Interviewer: The target is phenolic acid decarboxylase from sordariomyceta: MGLPQFFTHSALHPSFKDDILDTHLVYDYDAADENGNPEKWRYEFWFFSENRVIYSIHGGPMKGRLNYQTCAYQCVRPGEIWQCNFLEETGTFVSLIYDIPNKRISTGAAFSKGHWEQPQDAHGDKRNPEDLERWRALSKLGTQTERLVLAEQASILEVFKGAGQLQPIAKDAPTF

The starting minibinder is: SSSLKRDEFVDRVLDNHQSMMKFFQEEAKKAEESGDDDDDYIDQLYQVARIYYLAELNLKQVLKS

Predicted complex (target, then binder):
């Protein structure tokens, strides 16, 4: 039995090609260090295809993490606001809102109990089988309602088309 | 210009998220009741429903700016 795919009744809005496809974002979350001092957590995010995203984390508690996920997009307003949602092998849910004209990212993340309480085990690279297996183990800790939900804001520093330094994946690369 | 206002586009997306959440919840319940599907598949259906719930919640929070 294969894992379920996202489903929607509507096709992607035609502006997807210009607004989202192959777009690469570099952005800084407005965060704080362990002492409460302001700190920027830099993320790099590539909208790889109609159902895949690829990202790399450069700052914050998950620094060094490399990942890709199956995702679903919703066009909130063409040319302006898009939403990208995905489930991770750690069991964490992510909803990312990309505000194109204002150059902002708004991310809601519902961390699984395992991911939040054992963040060291969520480091690594999905392409490494040992890391992927360890991430899946995190998803089994706790219940589906034991979540830490964070809402974070980020300012976009760079927008361009293409991979940058991120490594592409096969078009149909498995997730989960 | 910096805040997202509620309009027919936003309302349509919020309705779609809620509909998708309900759809996957119902599919998960059907799979449980049938007994033909394994637990991992059923769990994934519930997880997808919760992604749509989070997506709706996140969008609503941005609208309140």
């Amino acid at each position: 039995m294969g894992l379920p795919q996202f489903f929607t009744h509507s096709a992607l809005h035609p502006s997807f090609k210009d607004d989202i496809l192959d777009t690469h974002l570099v952005y800084d979350y407005d965060a704080a260090d362990e002492n409460g001092n302001p700190e920027k957590w830099r993320y790099e995010f590539w909208f790889f295809s109609e159902n895949r995203v690829i990202y790399s984390i450069h700052g914050g508690p998950m620094k060094g993490r490399l990942n890709y996920q199956t995702c679903a997009y919703q066009c909130v307003r063409p040319g302006e606001i898009w939403q990208c949602n995905f489930l991770e092998e750690t069991g964490t849910f992510v909803s990312l809102i990309y505000d194109i004209p204002n150059k902002r990212i708004s991310t809601g993340a519902a961390f699984s109990k395992g991911h939040w309480e054992q963040p060291q085990d969520a480091h690594g690279d999905k392409r490494n089988p040992e890391d992927l297996e360890r991430w899946r183990a995190l998803s089994k800790l706790g219940t589906q309602t034991e979540r830490l939900v964070l809402a974070e804001q980020a300012s976009i520093l760079e927008v361009f088309k293409g991979a940058g330094q991120l490594q592409p994946i096969a078009k149909d690369a498995p997730t989960f | 210009s910096s805040s997202l206002k509620r309009d027919e586009f936003v309302d349509r997306v919020l309705d779609n998220h809620q509909s998708m959440m309900k759809f996957f919840q119902e599919e998960a319940k059907k799979a449980e009741e049938s007994g033909d599907d394994d637990d991992d598949y059923i769990d994934q259906l519930y997880q997808v429903a919760r992604i749509y719930y989070l997506a709706e919640l996140n969008l609503k929070q941005v609208l309140k700016s």

Designer: Every structure and every effect on binding here is a computational prediction, not a measurement.

Interviewer: The first candidate is L59Y, in the binder's second helix. What does Leu59 touch?

Designer: We can't say, because the starting design has no reliable placement on the target. Predicted binding is reduced. The variant is just as uncertainly placed, so contacts offer no explanation.

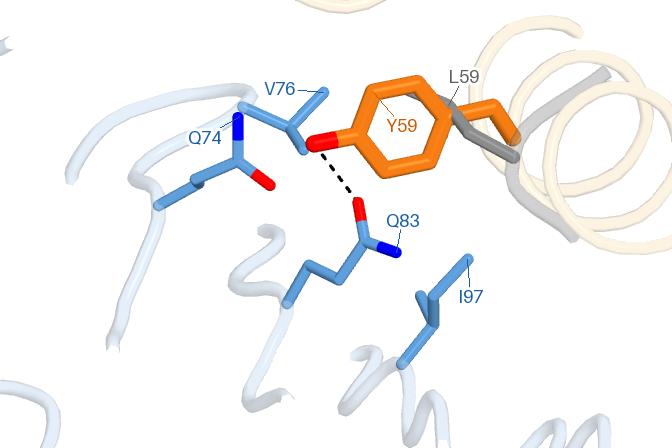
L59Y near target Gln74, Val76, Gln83 and Ile97, with the old side chain gray, the new one orange and target residues blue. These views use one predicted model apiece and draw its polar contacts as dashes; the discussion ignores those that don't recur across predictions.

Interviewer: What about Q44Y, in the same helix?

Designer: Gln44 likewise has no assignable partner. Predicted binding is essentially unchanged, although the tyrosine rests against target Pro4. We keep the starting design.

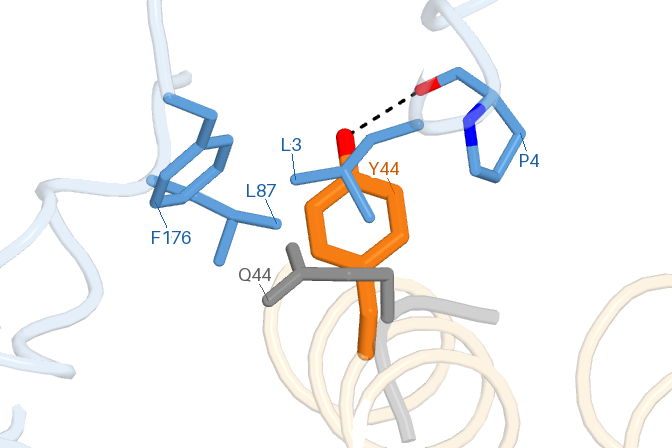
Q44Y beside target Leu3, Pro4 and Leu87.

Interviewer: And R50H, further along?

Designer: Arg50's contacts are also unknown. This substitution is predicted to improve binding greatly, making it the current lead. His50 lies against target loop residues Gln144 and Thr145. Perhaps a compact, mostly neutral ring suits that loop better than a long cation would near target Arg147.

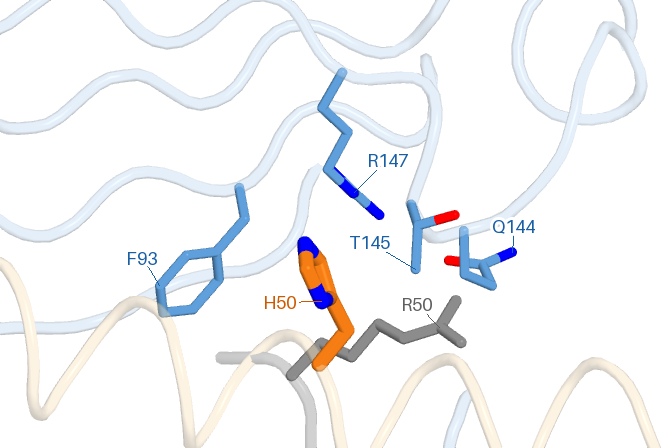
R50H with target Phe93, Gln144, Thr145 and Arg147.

Interviewer: What does F24V do in the first helix?

Designer: Phe24 has no consistent target partner, yet predicted binding is sharply reduced. Valine has none either, and binder Val13 and Asn58 lose contacts while others form. The large ring may support the binder's own fold.

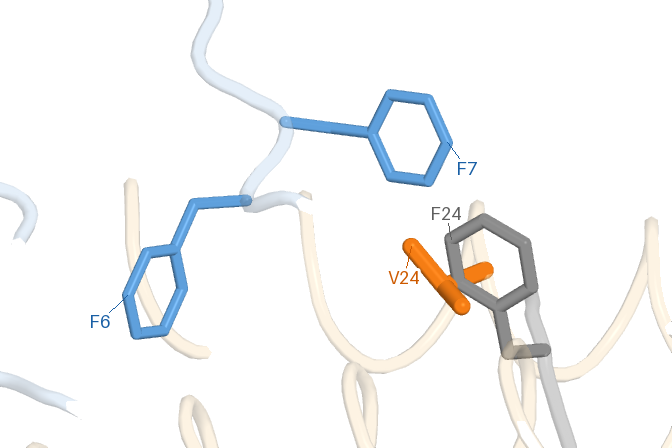
F24V near target Phe6 and Phe7.

Interviewer: How about F9E?

Designer: Phe9, in the first helix, touches target His13 and Pro78. Predicted binding stays about level. Glu9 forms a salt bridge with target Arg77, but binder Asp43 and His50 lose target Gln144, possibly cancelling the gain. Phe9 stays.

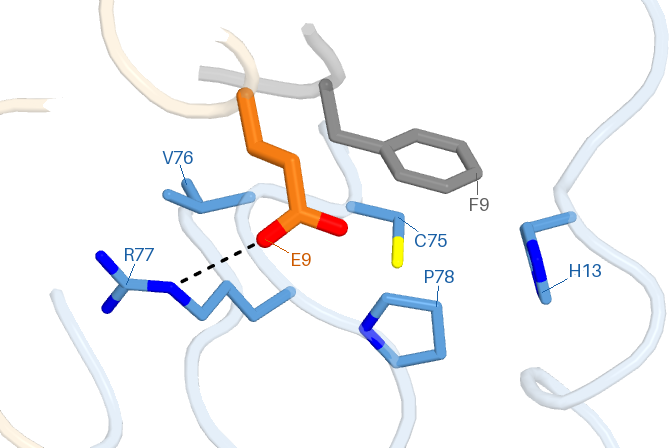
F9E with target His13, Arg77 and Pro78.

Interviewer: And L45W, in the second helix?

Designer: Leu45 makes no lasting target contact. Tryptophan is expected to hurt badly, and the binder loses its reliable placement. Its bulk may disturb how the helices fit together.

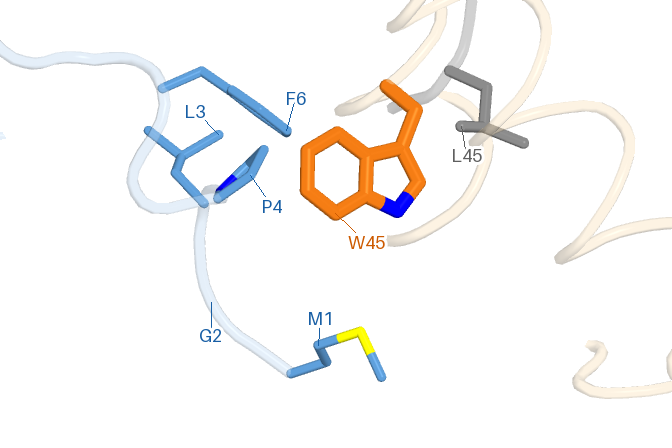
L45W near target Met1, Leu3, Pro4 and Phe6.

Interviewer: What if position 24 takes F24Y?

Designer: Again we replace a phenylalanine without a steady partner. Predicted binding is reduced, though less than with valine. Tyr24 only grazes target Phe6, and binder His50 loses target Gln144. Both results suggest a preference for a large, wholly nonpolar ring.

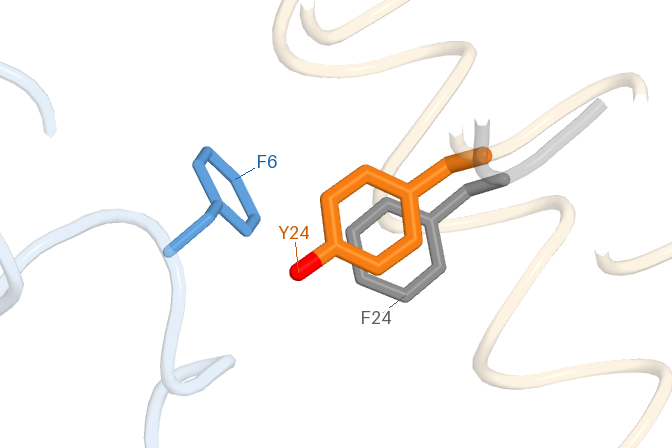
F24Y beside target Phe6.

Interviewer: What happens with V10D+D43Y?

Designer: Val10, in the first helix, packs against target Val76 and Arg77, while Asp43, in the second, hydrogen-bonds to target Gln144. The pair is predicted to impair binding severely, leaving no dependable placement. Losing either interaction could be responsible.

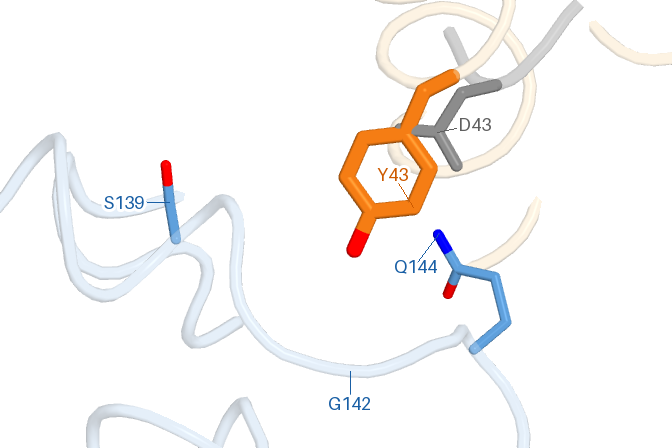
D43Y near target Ser139, Gly142 and Gln144.

Interviewer: And N58H, late in the second helix?

Designer: Asn58 hydrogen-bonds to target Ser95 and the backbone of Gly108. Predicted binding is improved, and this becomes the current lead. His58 keeps bonds to both residues and adds packing against target Ile97, Thr107 and Gly108. The ring probably covers more of these strands while preserving the polar pairing.

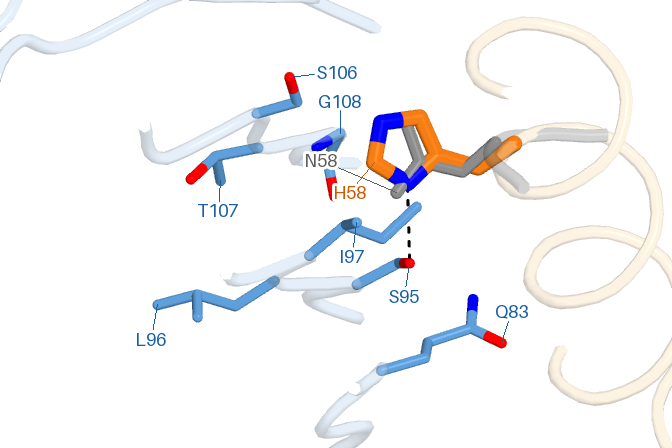
N58H with target Ser95, Ile97, Thr107 and Gly108.

Interviewer: What comes of H17Q+L45D?

Designer: His17, in the first helix, rests on target Gln74 and hydrogen-bonds to Gln83, while Leu45 has no regular partner. Together they are expected to hurt considerably. Gln17 keeps the hydrogen bond but loses the packing, and Asp45 finds no partner. Aspartate may also destabilize the helix, but the two effects can't be separated.

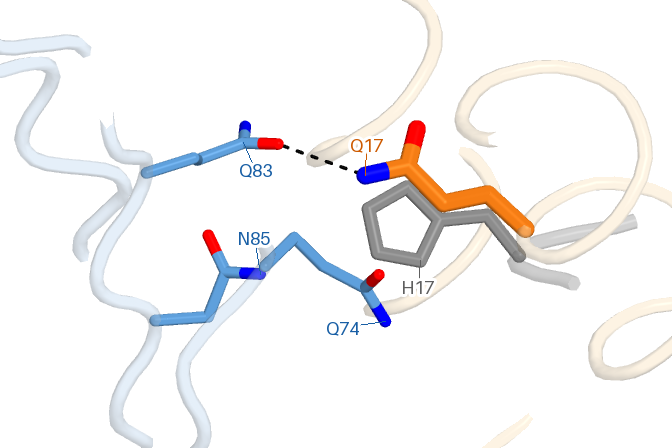
H17Q with target Gln74, Gln83 and Asn85.

Interviewer: Does Q61R change anything?

Designer: Gln61, near the second helix's end, doesn't consistently reach the target. Predicted binding is much the same. Arginine doesn't engage it either, probably because this position faces solvent, so Gln61 stays.

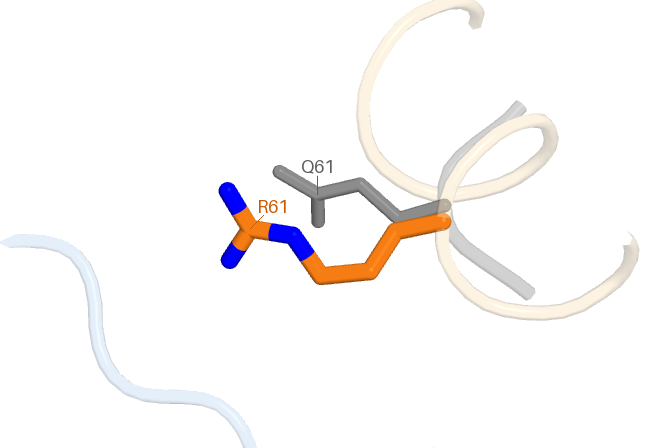
Q61R, with no target residue close enough to draw.

Interviewer: What about I51V+L59Y?

Designer: Ile51 sits against target Phe7, Leu87 and Phe93, and Leu59 against target Val76 and Ile97. Predicted binding is greatly reduced, and the placement becomes uncertain. Tyrosine may crowd leucine's site, consistent with its earlier result, but valine could contribute too.

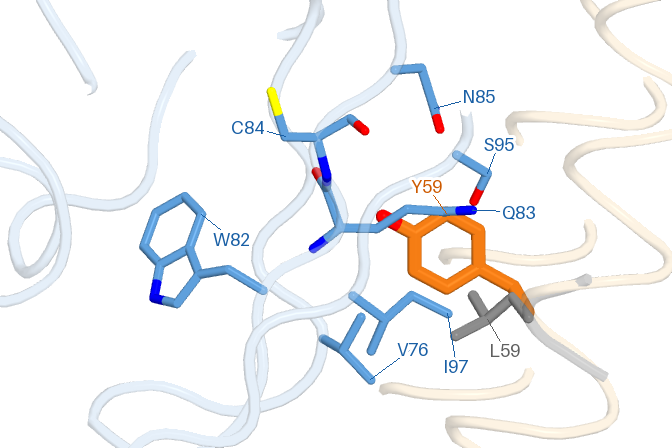
L59Y laid onto the earlier design's pose, with target Val76, Gln83, Ser95 and Ile97.

Interviewer: And F9Q+I51D?

Designer: Phe9 now touches target Pro78, and Ile51 has those same hydrophobic partners. The pair is expected to help, and both substitutions enter the current lead. Gln9 hydrogen-bonds to the backbone of target Cys75. Asp51 still touches target Phe93 and forms a salt bridge with Arg147. That charge pairing plausibly offsets lost hydrophobic packing, though neither substitution can be credited alone.

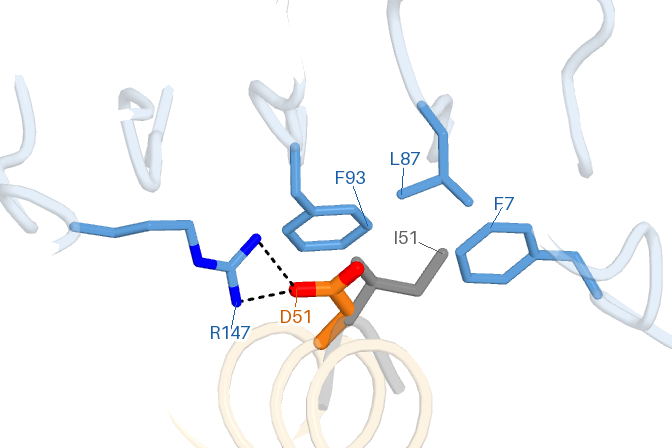
I51D with target Phe7, Leu87, Phe93 and Arg147.

Interviewer: How does L63R fare, near the binder's C-terminus?

Designer: Leu63 packs against target Val76. Arginine is predicted to impair binding heavily. It holds no steady contact, and binder Gln9 and Val10 lose interactions nearby as the interface shifts. A positive charge probably suits neither the nonpolar Val76 nor its neighbor Arg77.

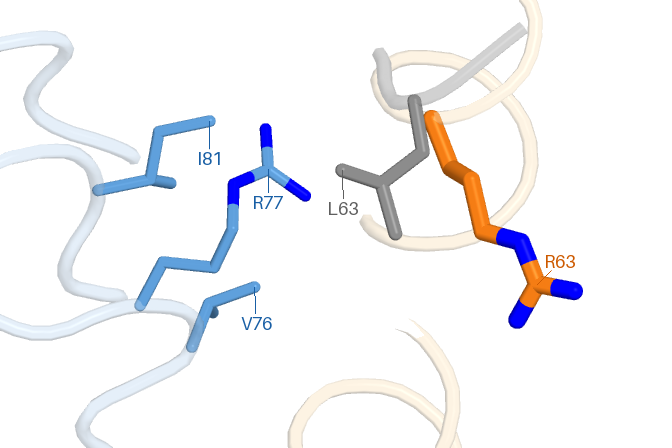
L63R near target Val76, Arg77 and Ile81.

Interviewer: What about L54I, in the second helix?

Designer: Leu54 contacts target Phe93 and Val149. Predicted binding is improved, so this becomes the current lead. Ile54 keeps both and adds target Ala110, while binder His50 gains packing on target Gln144 and Arg147, though binder Asp43 and Gln47 lose Gln144. Branching nearer the backbone seems to fit this hydrophobic patch better.

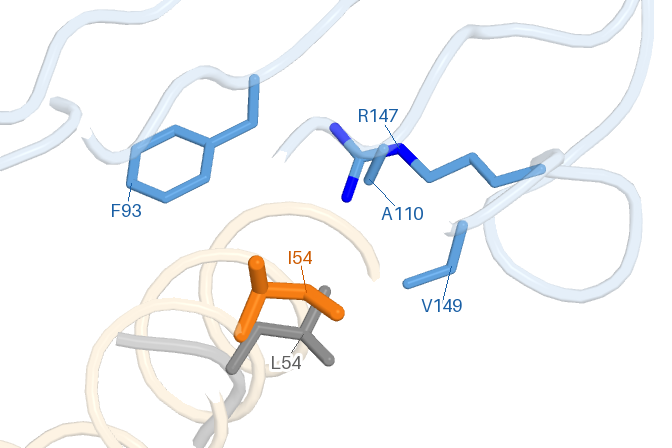
L54I with target Phe93, Ala110 and Val149.

Interviewer: And R6K, early in the first helix?

Designer: Arg6 forms a salt bridge with target Glu80 and lies against the like-charged Arg77. Predicted binding is effectively unchanged. Lysine only brushes Glu80, so lost attraction and relieved repulsion may balance. Arg6 remains.

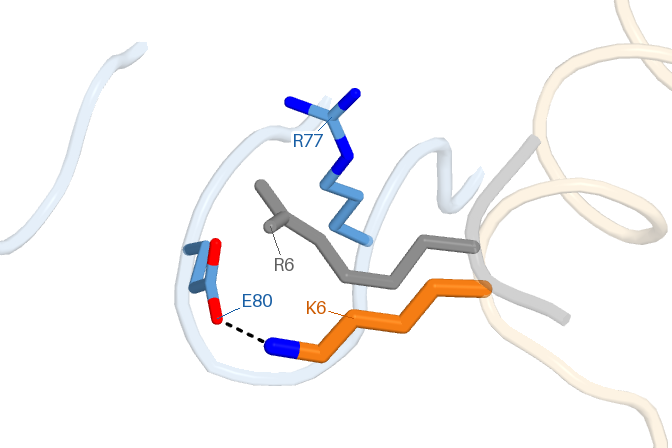
R6K with target Arg77 and Glu80.

Interviewer: What does V48T do?

Designer: Val48, in the second helix, touches target Pro4. There is no appreciable change in predicted binding. Threonine loses that contact and binder Ile54 loses target Ala110, suggesting neither is essential. Val48 is retained.

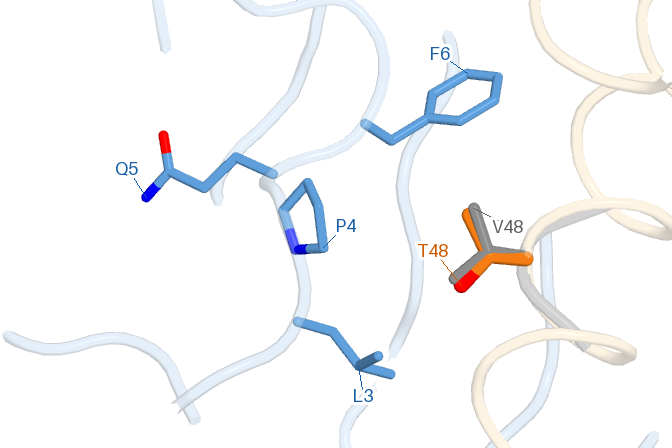
V48T near target Leu3, Pro4 and Phe6.

Interviewer: Which design comes out best overall?

Designer: The one carrying F9Q+R50H+I51D+L54I+N58H, with a confidently modelled interface and predicted binding greatly improved over the start: SSSLKRDEQVDRVLDNHQSMMKFFQEEAKKAEESGDDDDDYIDQLYQVAHDYYIAELHLKQVLKS

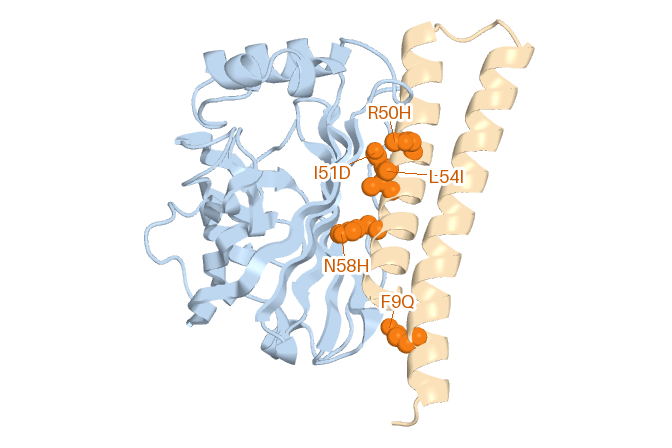
The final complex, with the target pale blue, the binder pale orange and side chains that differ from the start as orange spheres.

Interviewer: So what does this target want from a binder?

Designer: The predictions favor a second helix that matches alternating polar and hydrophobic patches. Binder His50 meets target Gln144 and Arg147, and Asp51 pairs with that arginine, though its support comes only alongside Gln9. A branched hydrophobe at binder position 54 covers target Phe93, Ala110 and Val149. Histidine at 58 combines packing with hydrogen bonds around target Ser95 and Gly108, and leucines at 59 and 63 cover target Val76.

From the first helix, Gln9 bonds to the target backbone, Val10 packs against target Arg77, and His17 engages target Gln74 and Gln83. Binder positions 6, 48 and 61 tolerate the alternatives tried. The predictions argue against tyrosine at 59, arginine at 50 or 63, and disturbing Phe24 or Leu45, which seem to matter even without steady target contacts.